Mutating a minibinder against heme oxygenase

The starting design is a helical minibinder of 67 residues, modelled with its first and third helices lying against heme oxygenase from Deinococcus sp. Leaf326. Every structure here is computed, and each effect comes from how a prediction rates the interface, not from a measurement.

Target sequence: MIMARLKRETQALHGATEARMPVMDPALTRAAYAGLLAQMYALISPLETRLLALGLPASLSLEDRLKTPALRRDLRALGVAVPTERADWLPGDVPAGLGSLYVLEGGTLGGQIISRHLEPRLGLGAGAGLAYFSSYGLQTGPMWKRFAEAMTREVGPEVGDAVVEGARETFLAFGRALDTRPD

Starting binder sequence: MEIITDDQFEAFKAEFMEAWEDIVPEPDDPELVAYVRRAKAYLEKYRDRFESERSRAIAEAILSLLG

The predicted pose of the binder on its target:
């Protein structure tokens, strides 16, 4: 119920956000890729800090889903300093936070394609700049299945609108972060 | 020799990504296994016939993912 609703009602924003990500651009350089990871870190790091503070249901296993450590490893591997955190929107309550987590977890599915493209294109590997886009490796399917099941259990109809709005705001925040040029 | 246009490849990619959401959590589902086999055969058949470098790169990434 909620998972189908999220997919349907955020599909256009998801597509617009993907269009702003240059990861499949044949002209992408290692420097541009590192800049993209820095832009993503600047949003994802404070977002995950907020999600931990919101007290999401334990069934979502948020601590096993944190992506900030992978981004930090990638930035280190690429020789780029950890950027200043820059989030212009963060979820204010649990329903909005569940929407944010949907956006983060949905990205792991596309990450598998992106990593397979970037590895030979840029000479990268899991320990050399692709920790984030490698998602959960072989566990990506099981992790997505458990996430979808937990969301279905935890999201009742009374909060569905707030969950969808949180996901929409998260996609919009990604779009704004990707439009900001790194110095 | 047939060239797969970028529009034709984007249609395949959209279909594949929609199926991928179901394949990843249920990799042993017989209908999804059959779809993966067909997608792989399509990409192998047209490997050198995708119109742009971008389409060829994505096709190779998907082939690598599918093994």
């Amino acid at each position: 119920m909620i998972m189908a609703r999220l997919k349907r009602e955020t599909q256009a924003l998801h597509g617009a956000t993907e269009a702003r990500m240059p990861v499949m651009d044949p002209a992408l350089t290692r420097a541009a890729y590192a800049g993209l990871l820095a832009q993503m870190y600047a949003l994802i790091s404070p977002l995950e800090t907020r999600l931990l503070a919101l007290g999401l249901p334990a069934s979502l296993s948020l601590e096993d889903r944190l992506k900030t450590p992978a981004l930090r490893r990638d930035l280190r591997a690429l020789g780029v300093a950890v950027p200043t955190e820059r989030a212009d929107w963060l979820p204010g309550d649990v329903p909005a936070g569940l929407g944010s987590l949907y956006v983060l977890e949905g990205g792991t599915l596309g990450g598998q394609i992106i990593s397979r493209h970037l590895e030979p294109r840029l000479g990268l590997g899991a320990g050399a700049g692709l920790a984030y886009f490698s998602s959960y490796g072989l566990q990506t399917g099981p992790m997505w299945k458990r996430f979808a099941e937990a969301m279905t259990r935890e999201v009742g109809p009374e909060v569905g609108d707030a969950v969808v709005e949180g996901a929409r705001e998260t996609f919009l925040a990604f779009g704004r972060a990707l439009d900001t040029r790194p110095d | 020799m047939e060239i797969i246009t970028d529009d034709q490849f984007e249609a395949f990619k959209a279909e594949f990504m929609e199926a991928w959401e179901d394949i990843v959590p249920e990799p042993d589902d017989p209908e999804l296994v059959a779809y993966v086999r067909r997608a792989k055969a399509y990409l192998e058949k047209y490997r050198d016939r995708f119109e742009s470098e971008r389409s060829r790169a994505i096709a190779e990434a998907i082939l690598s993912l599918l093994g």

Along binder helix 1, E18 and E21 form salt bridges with target K7, M17 rests on target I113, and W20 hydrogen bonds to target Q112. Binder V24, P25 and the loop residue E26 meet the target between T140 and K145. On binder helix 3, E53, R54 and I58 touch the target loop at M24 and P26, while A61, I62, S64 and L65 cover the target helix from Q112 to H117.

Each step mutates the template, meaning the best design so far. Mutations always refer to the binder.

1. What does R54V do in helix 3? Result: the variant is predicted to bind more weakly, and the template stays. R54 lies against target P26, whereas with valine the model finds no reliable placement for the binder. A short, branched side chain may lack the reach for this loop, and valine also suits a helix less well than arginine.

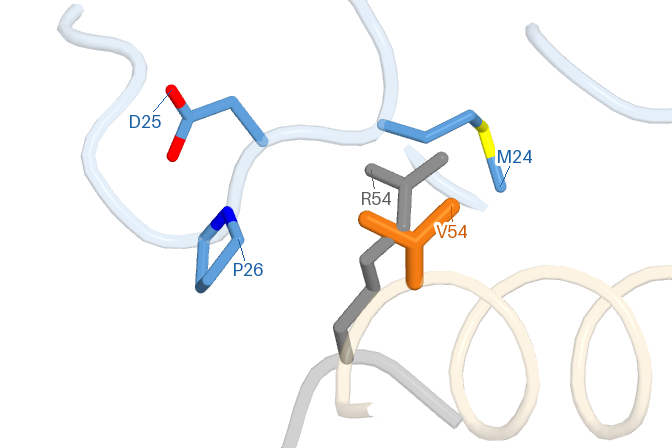
R54V beside target M24, D25 and P26, with the old side chain gray, the new one orange and target residues blue, as in all the close-ups. Throughout, dashed lines are the polar contacts of just the one model drawn; only those that persist from model to model count as bonds in the text.

2. How does E26H/A61N fare, in the loop after helix 1 and in helix 3? Result: the pair is computed to be unfavorable and is dropped. In the template, E26 forms a salt bridge with target K145, and A61 nestles against target I113, R116 and H117. The variant has no dependable pose. Histidine gives up the negative charge and asparagine puts a larger polar group in a close fit, so either could be responsible.

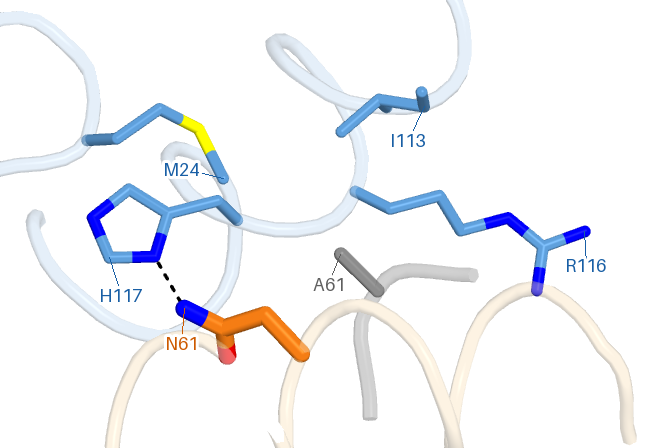
A61N with target M24, I113, R116 and H117.

3. What about P25A, at the end of helix 1? Result: it comes out ahead in the prediction and becomes the template. Proline touches target W144 and K145, while alanine touches only K145, so added contact here does not explain the gain. Alanine restores a backbone NH and may let the helix end settle more comfortably.

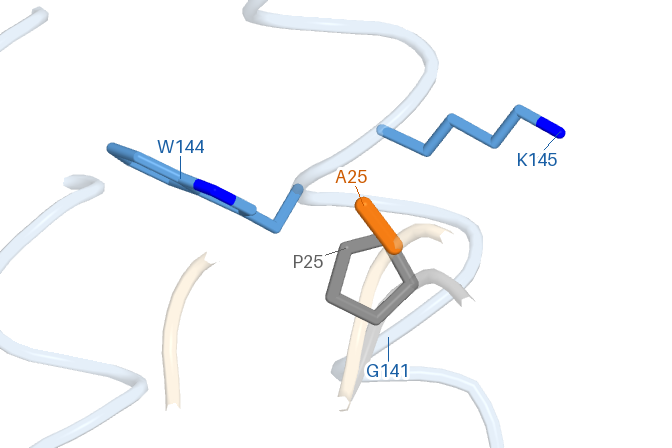
P25A with target G141, W144 and K145.

4. What follows from K13R/A61G, in helices 1 and 3? Result: the calculation strongly disfavors it, and it is set aside. Binder K13 only grazes target E18, whereas A61 sits against target I113, R116 and H117. The model cannot place the variant with confidence. Arginine keeps the charge, while glycine removes a packing methyl group and loosens a helix, making A61G the likelier cause, though it is not tested alone.

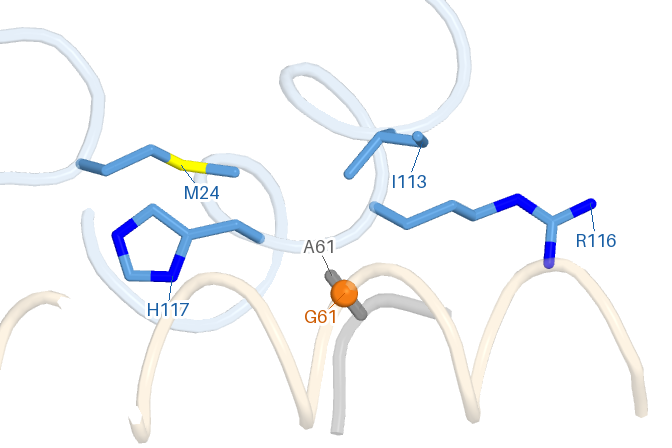
A61G with target M24, I113, R116 and H117.

5. And E18Q/L65K, again in helices 1 and 3? Result: this is expected to be a much weaker binder, so the template holds. Binder E18 meets target K7 through packing, a salt bridge and a backbone hydrogen bond, and L65 lies on target Q112 and R116. No trustworthy pose emerges for the variant. Glutamine cannot form the salt bridge, and lysine would bring positive charge close to R116; both are plausible costs.

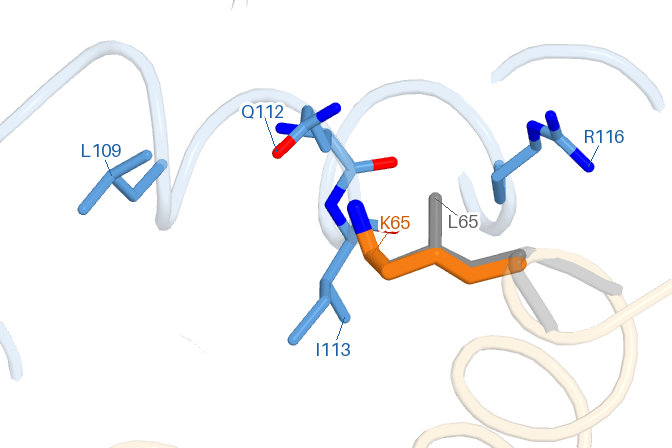
L65K, laid onto the earlier design's pose, with target L109, Q112, I113 and R116.

6. How is S64E received in helix 3? Result: it comes out behind in the prediction and is not kept. Serine packs against target R116 and hydrogen bonds to it, including through the backbone. Glutamate keeps only the packing. An acid beside an arginine looks attractive, but no salt bridge appears, which suggests that the short serine has the better geometry.

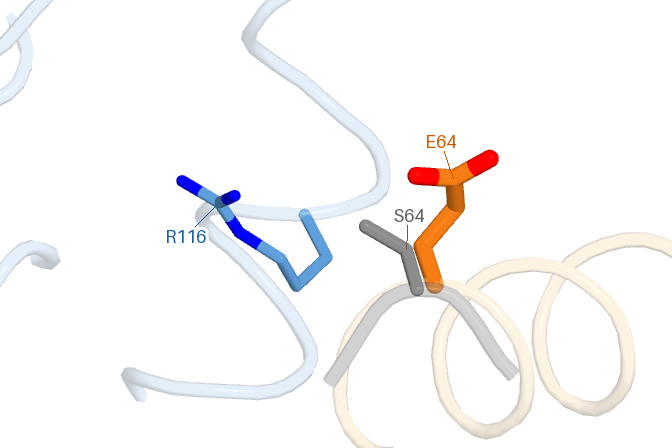
S64E with target R116.

7. What happens with A61Y/S64K, a turn apart on helix 3? Result: the variant is predicted to bind far more weakly and is discarded. Both original residues contact target R116, with A61 also against I113 and H117, and the variant's placement is uncertain. Tyrosine probably crowds the space that alanine fills, and lysine may repel R116. Their effects cannot be separated.

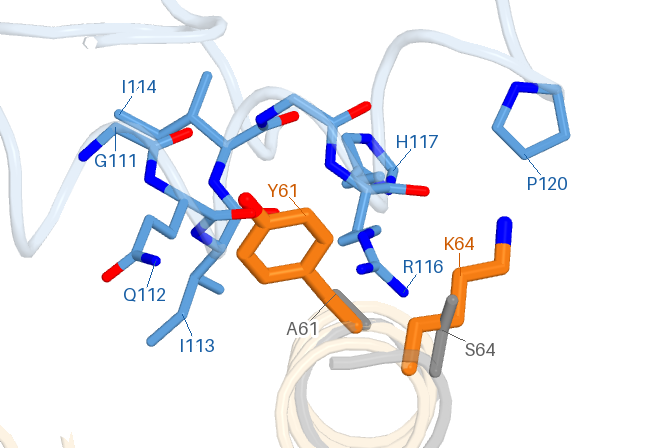
A61Y/S64K, laid onto the earlier design's pose, with target G111 through H117 and P120.

8. What is the effect of F16L in helix 1? Result: the mutation is disfavored by the calculation, leaving the template as it is. F16 just brushes target I113, and leucine makes no lasting target contact. Elsewhere, binder L65 gains packing on I113, but W20 loses its hydrogen bond to target Q112 and S64 its packing on target R116. The phenylalanine may matter mainly by holding its neighbors in position.

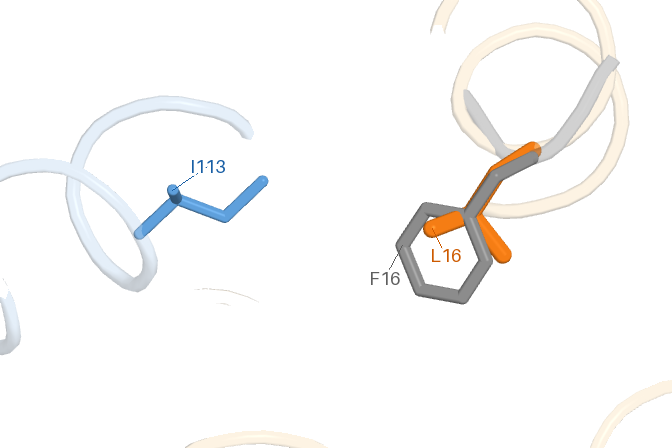
F16L with target I113.

9. How does K13Y do in helix 1? Result: it is computed to be favorable and is carried forward. The lysine's faint contact with target E18 gives way to an equally faint one between tyrosine and target I113. A ring may suit the edge of this hydrophobic patch better than a flexible charged chain, although such light contacts explain little.

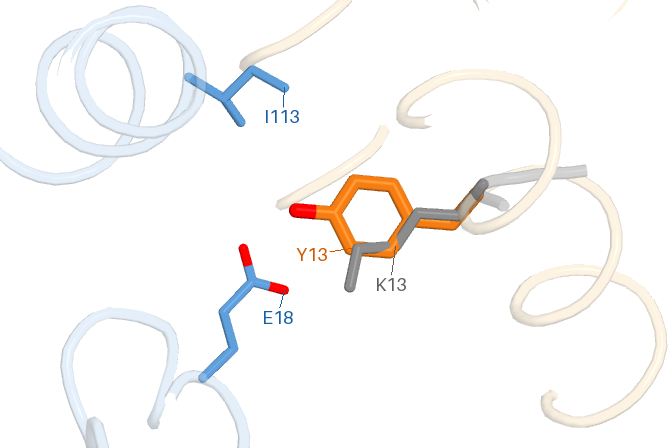
K13Y with target E18 and I113.

10. What comes of E10R/Y13F, both in helix 1? Result: the pair is predicted to bind more tightly and forms the new template. F13 now packs against target I113, which tyrosine only skimmed. Neither glutamate nor arginine at position 10 holds a contact with the target. The closer packing is a tempting explanation, but this step alone cannot assign the credit.

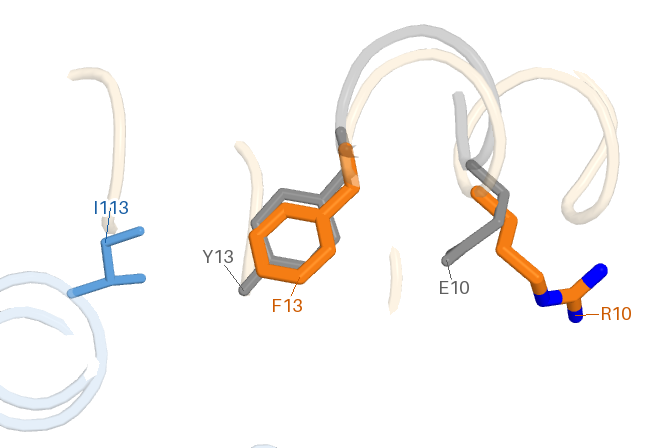
E10R/Y13F with target I113.

11. What if F13Y puts the hydroxyl back, with R10 in place? Result: the prediction is essentially unchanged, and F13 stays. Tyrosine now also packs on target I113 and adds a hydrogen bond to target E18, without a clear benefit. Since either ring serves, the gain in step 10 probably owes more to E10R. That effect would be indirect, perhaps through easing charge repulsion on this acidic binder.

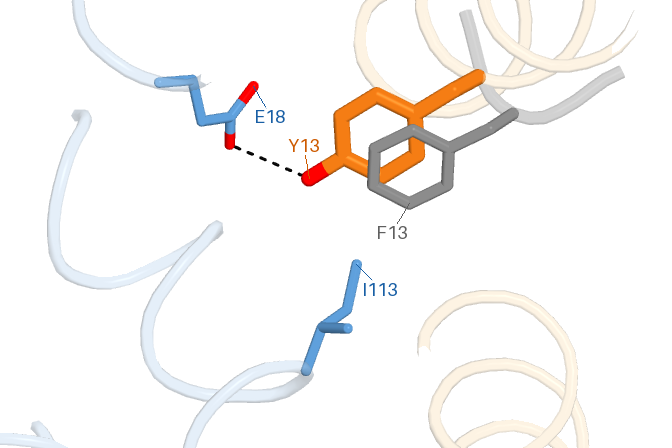
F13Y with target E18 and I113.

12. How does M17W/A25Y fare in helix 1? Result: it is expected to be a weaker binder and is not adopted. M17 touches target I113; tryptophan also reaches target H14, E18, L109 and G110, with a hydrogen bond to H14. Y25 extends from target K145 to A148 and E149. Binder E21 gains a hydrogen bond to target Y102, and L65 packs on I113. However, binder E26 loses its salt bridge to K145, and S64 its backbone hydrogen bond to target R116. The added bulk appears to shift the binder, gaining surface at the expense of well-placed polar contacts, though neither mutation can be singled out.

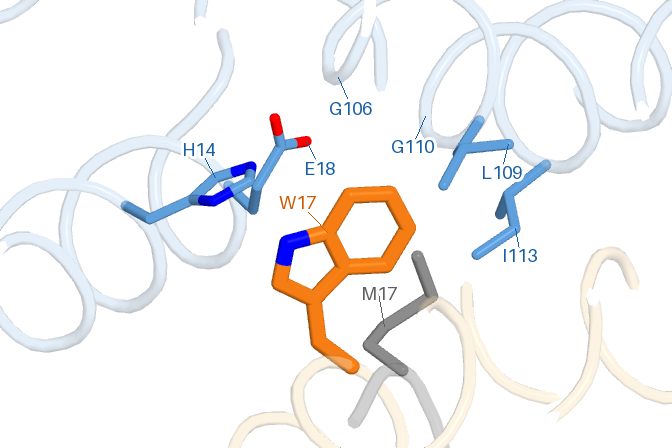
M17W with target H14, E18, G106, L109, G110 and I113.

13. What does I58T do in helix 3? Result: it comes out level in the prediction, so I58 is retained. Both side chains pack against target M24. Threonine is branched like isoleucine and still offers a methyl group, which seems to be enough here.

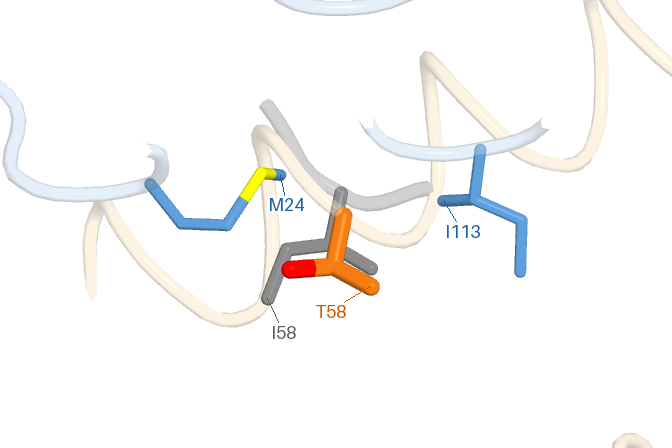
I58T with target M24 and I113.

14. And F16Y, in helix 1? Result: the calculation disfavors it heavily, and F16 remains. Both rings make only glancing contact with target I113, but binder W20 loses its hydrogen bond to target Q112, as it does with leucine in step 8. Position 16 appears to need a precise fit to support W20, with neither a smaller side chain nor an added hydroxyl providing it.

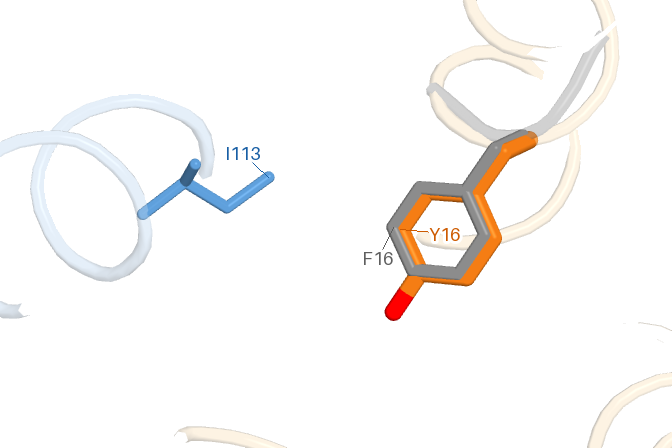
F16Y with target I113.

15. What about A19K in helix 1? Result: it is computed to be about neutral and is not taken up. Neither residue keeps any contact with the target. Both are comfortable in a helix, and this position presumably has room for a charged side chain.

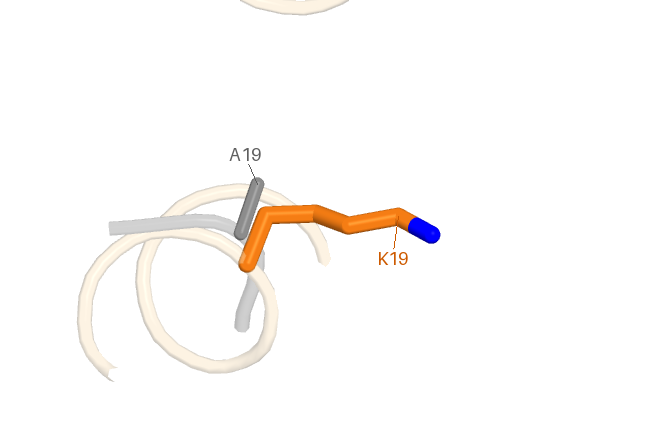
A19K, with no target residue close enough to be drawn.

16. How does E18D/L32K do, in helices 1 and 2? Result: the pair is favored by the calculation and becomes the template. In the preceding template, binder E18 packs on target K7, shares a backbone hydrogen bond with it, and hydrogen bonds to target Q11. Aspartate keeps the K7 contacts and trades the Q11 bond for a salt bridge with K7. Position 32 has no steady target contact before or after. The shorter acid may meet K7 better, but an indirect contribution from K32 cannot be excluded.

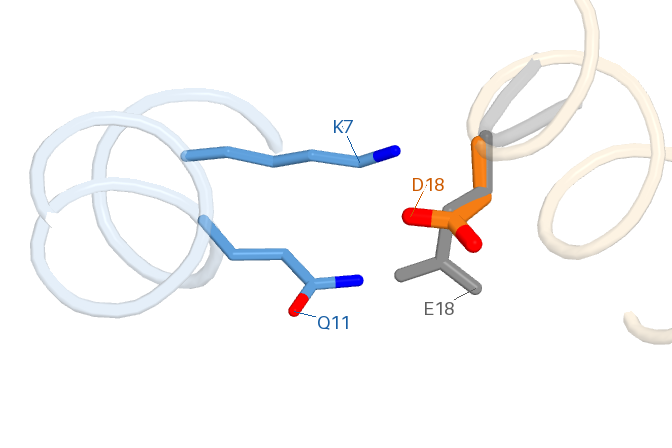
E18D with target K7 and Q11.

The best design overall is the one from step 16. It differs from the start by E10R/K13F/E18D/P25A/L32K, comes out far ahead of it in the prediction, and has a confidently modelled interface.

Final binder sequence: MEIITDDQFRAFFAEFMDAWEDIVAEPDDPEKVAYVRRAKAYLEKYRDRFESERSRAIAEAILSLLG

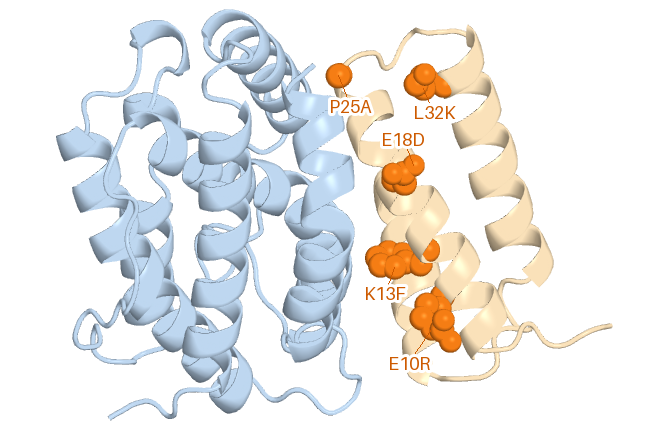
The whole final complex, with the target pale blue, the binder pale orange and the side chains that differ from the start as orange spheres.

What, then, does this target want? The predictions favor a hydrophobic cover for target I113, supplied by binder M17, A61, I62 and an aromatic ring at 13, either phenylalanine or tyrosine. They favor phenylalanine at 16, apparently to keep W20 bonded to target Q112. The best design has acids facing the target's lysines, D18 and E21 at K7 and E26 at K145, with V24 against target G141 and W144 and alanine preferred over proline at 25. On helix 3, the predictions favor serine at 64 for hydrogen bonding to target R116, with L65 alongside, and arginine over valine at 54. Positions 19 and 58 tolerate the substitutions tried.

The changes to avoid are leucine or tyrosine at 16, valine at 54 and glutamate at 64. With less certainty, because they are tested only in pairs, the predictions also argue against replacing A61, removing the acids at 18 or 26, placing lysine near target R116, and adding bulky rings at 17 and 25 together.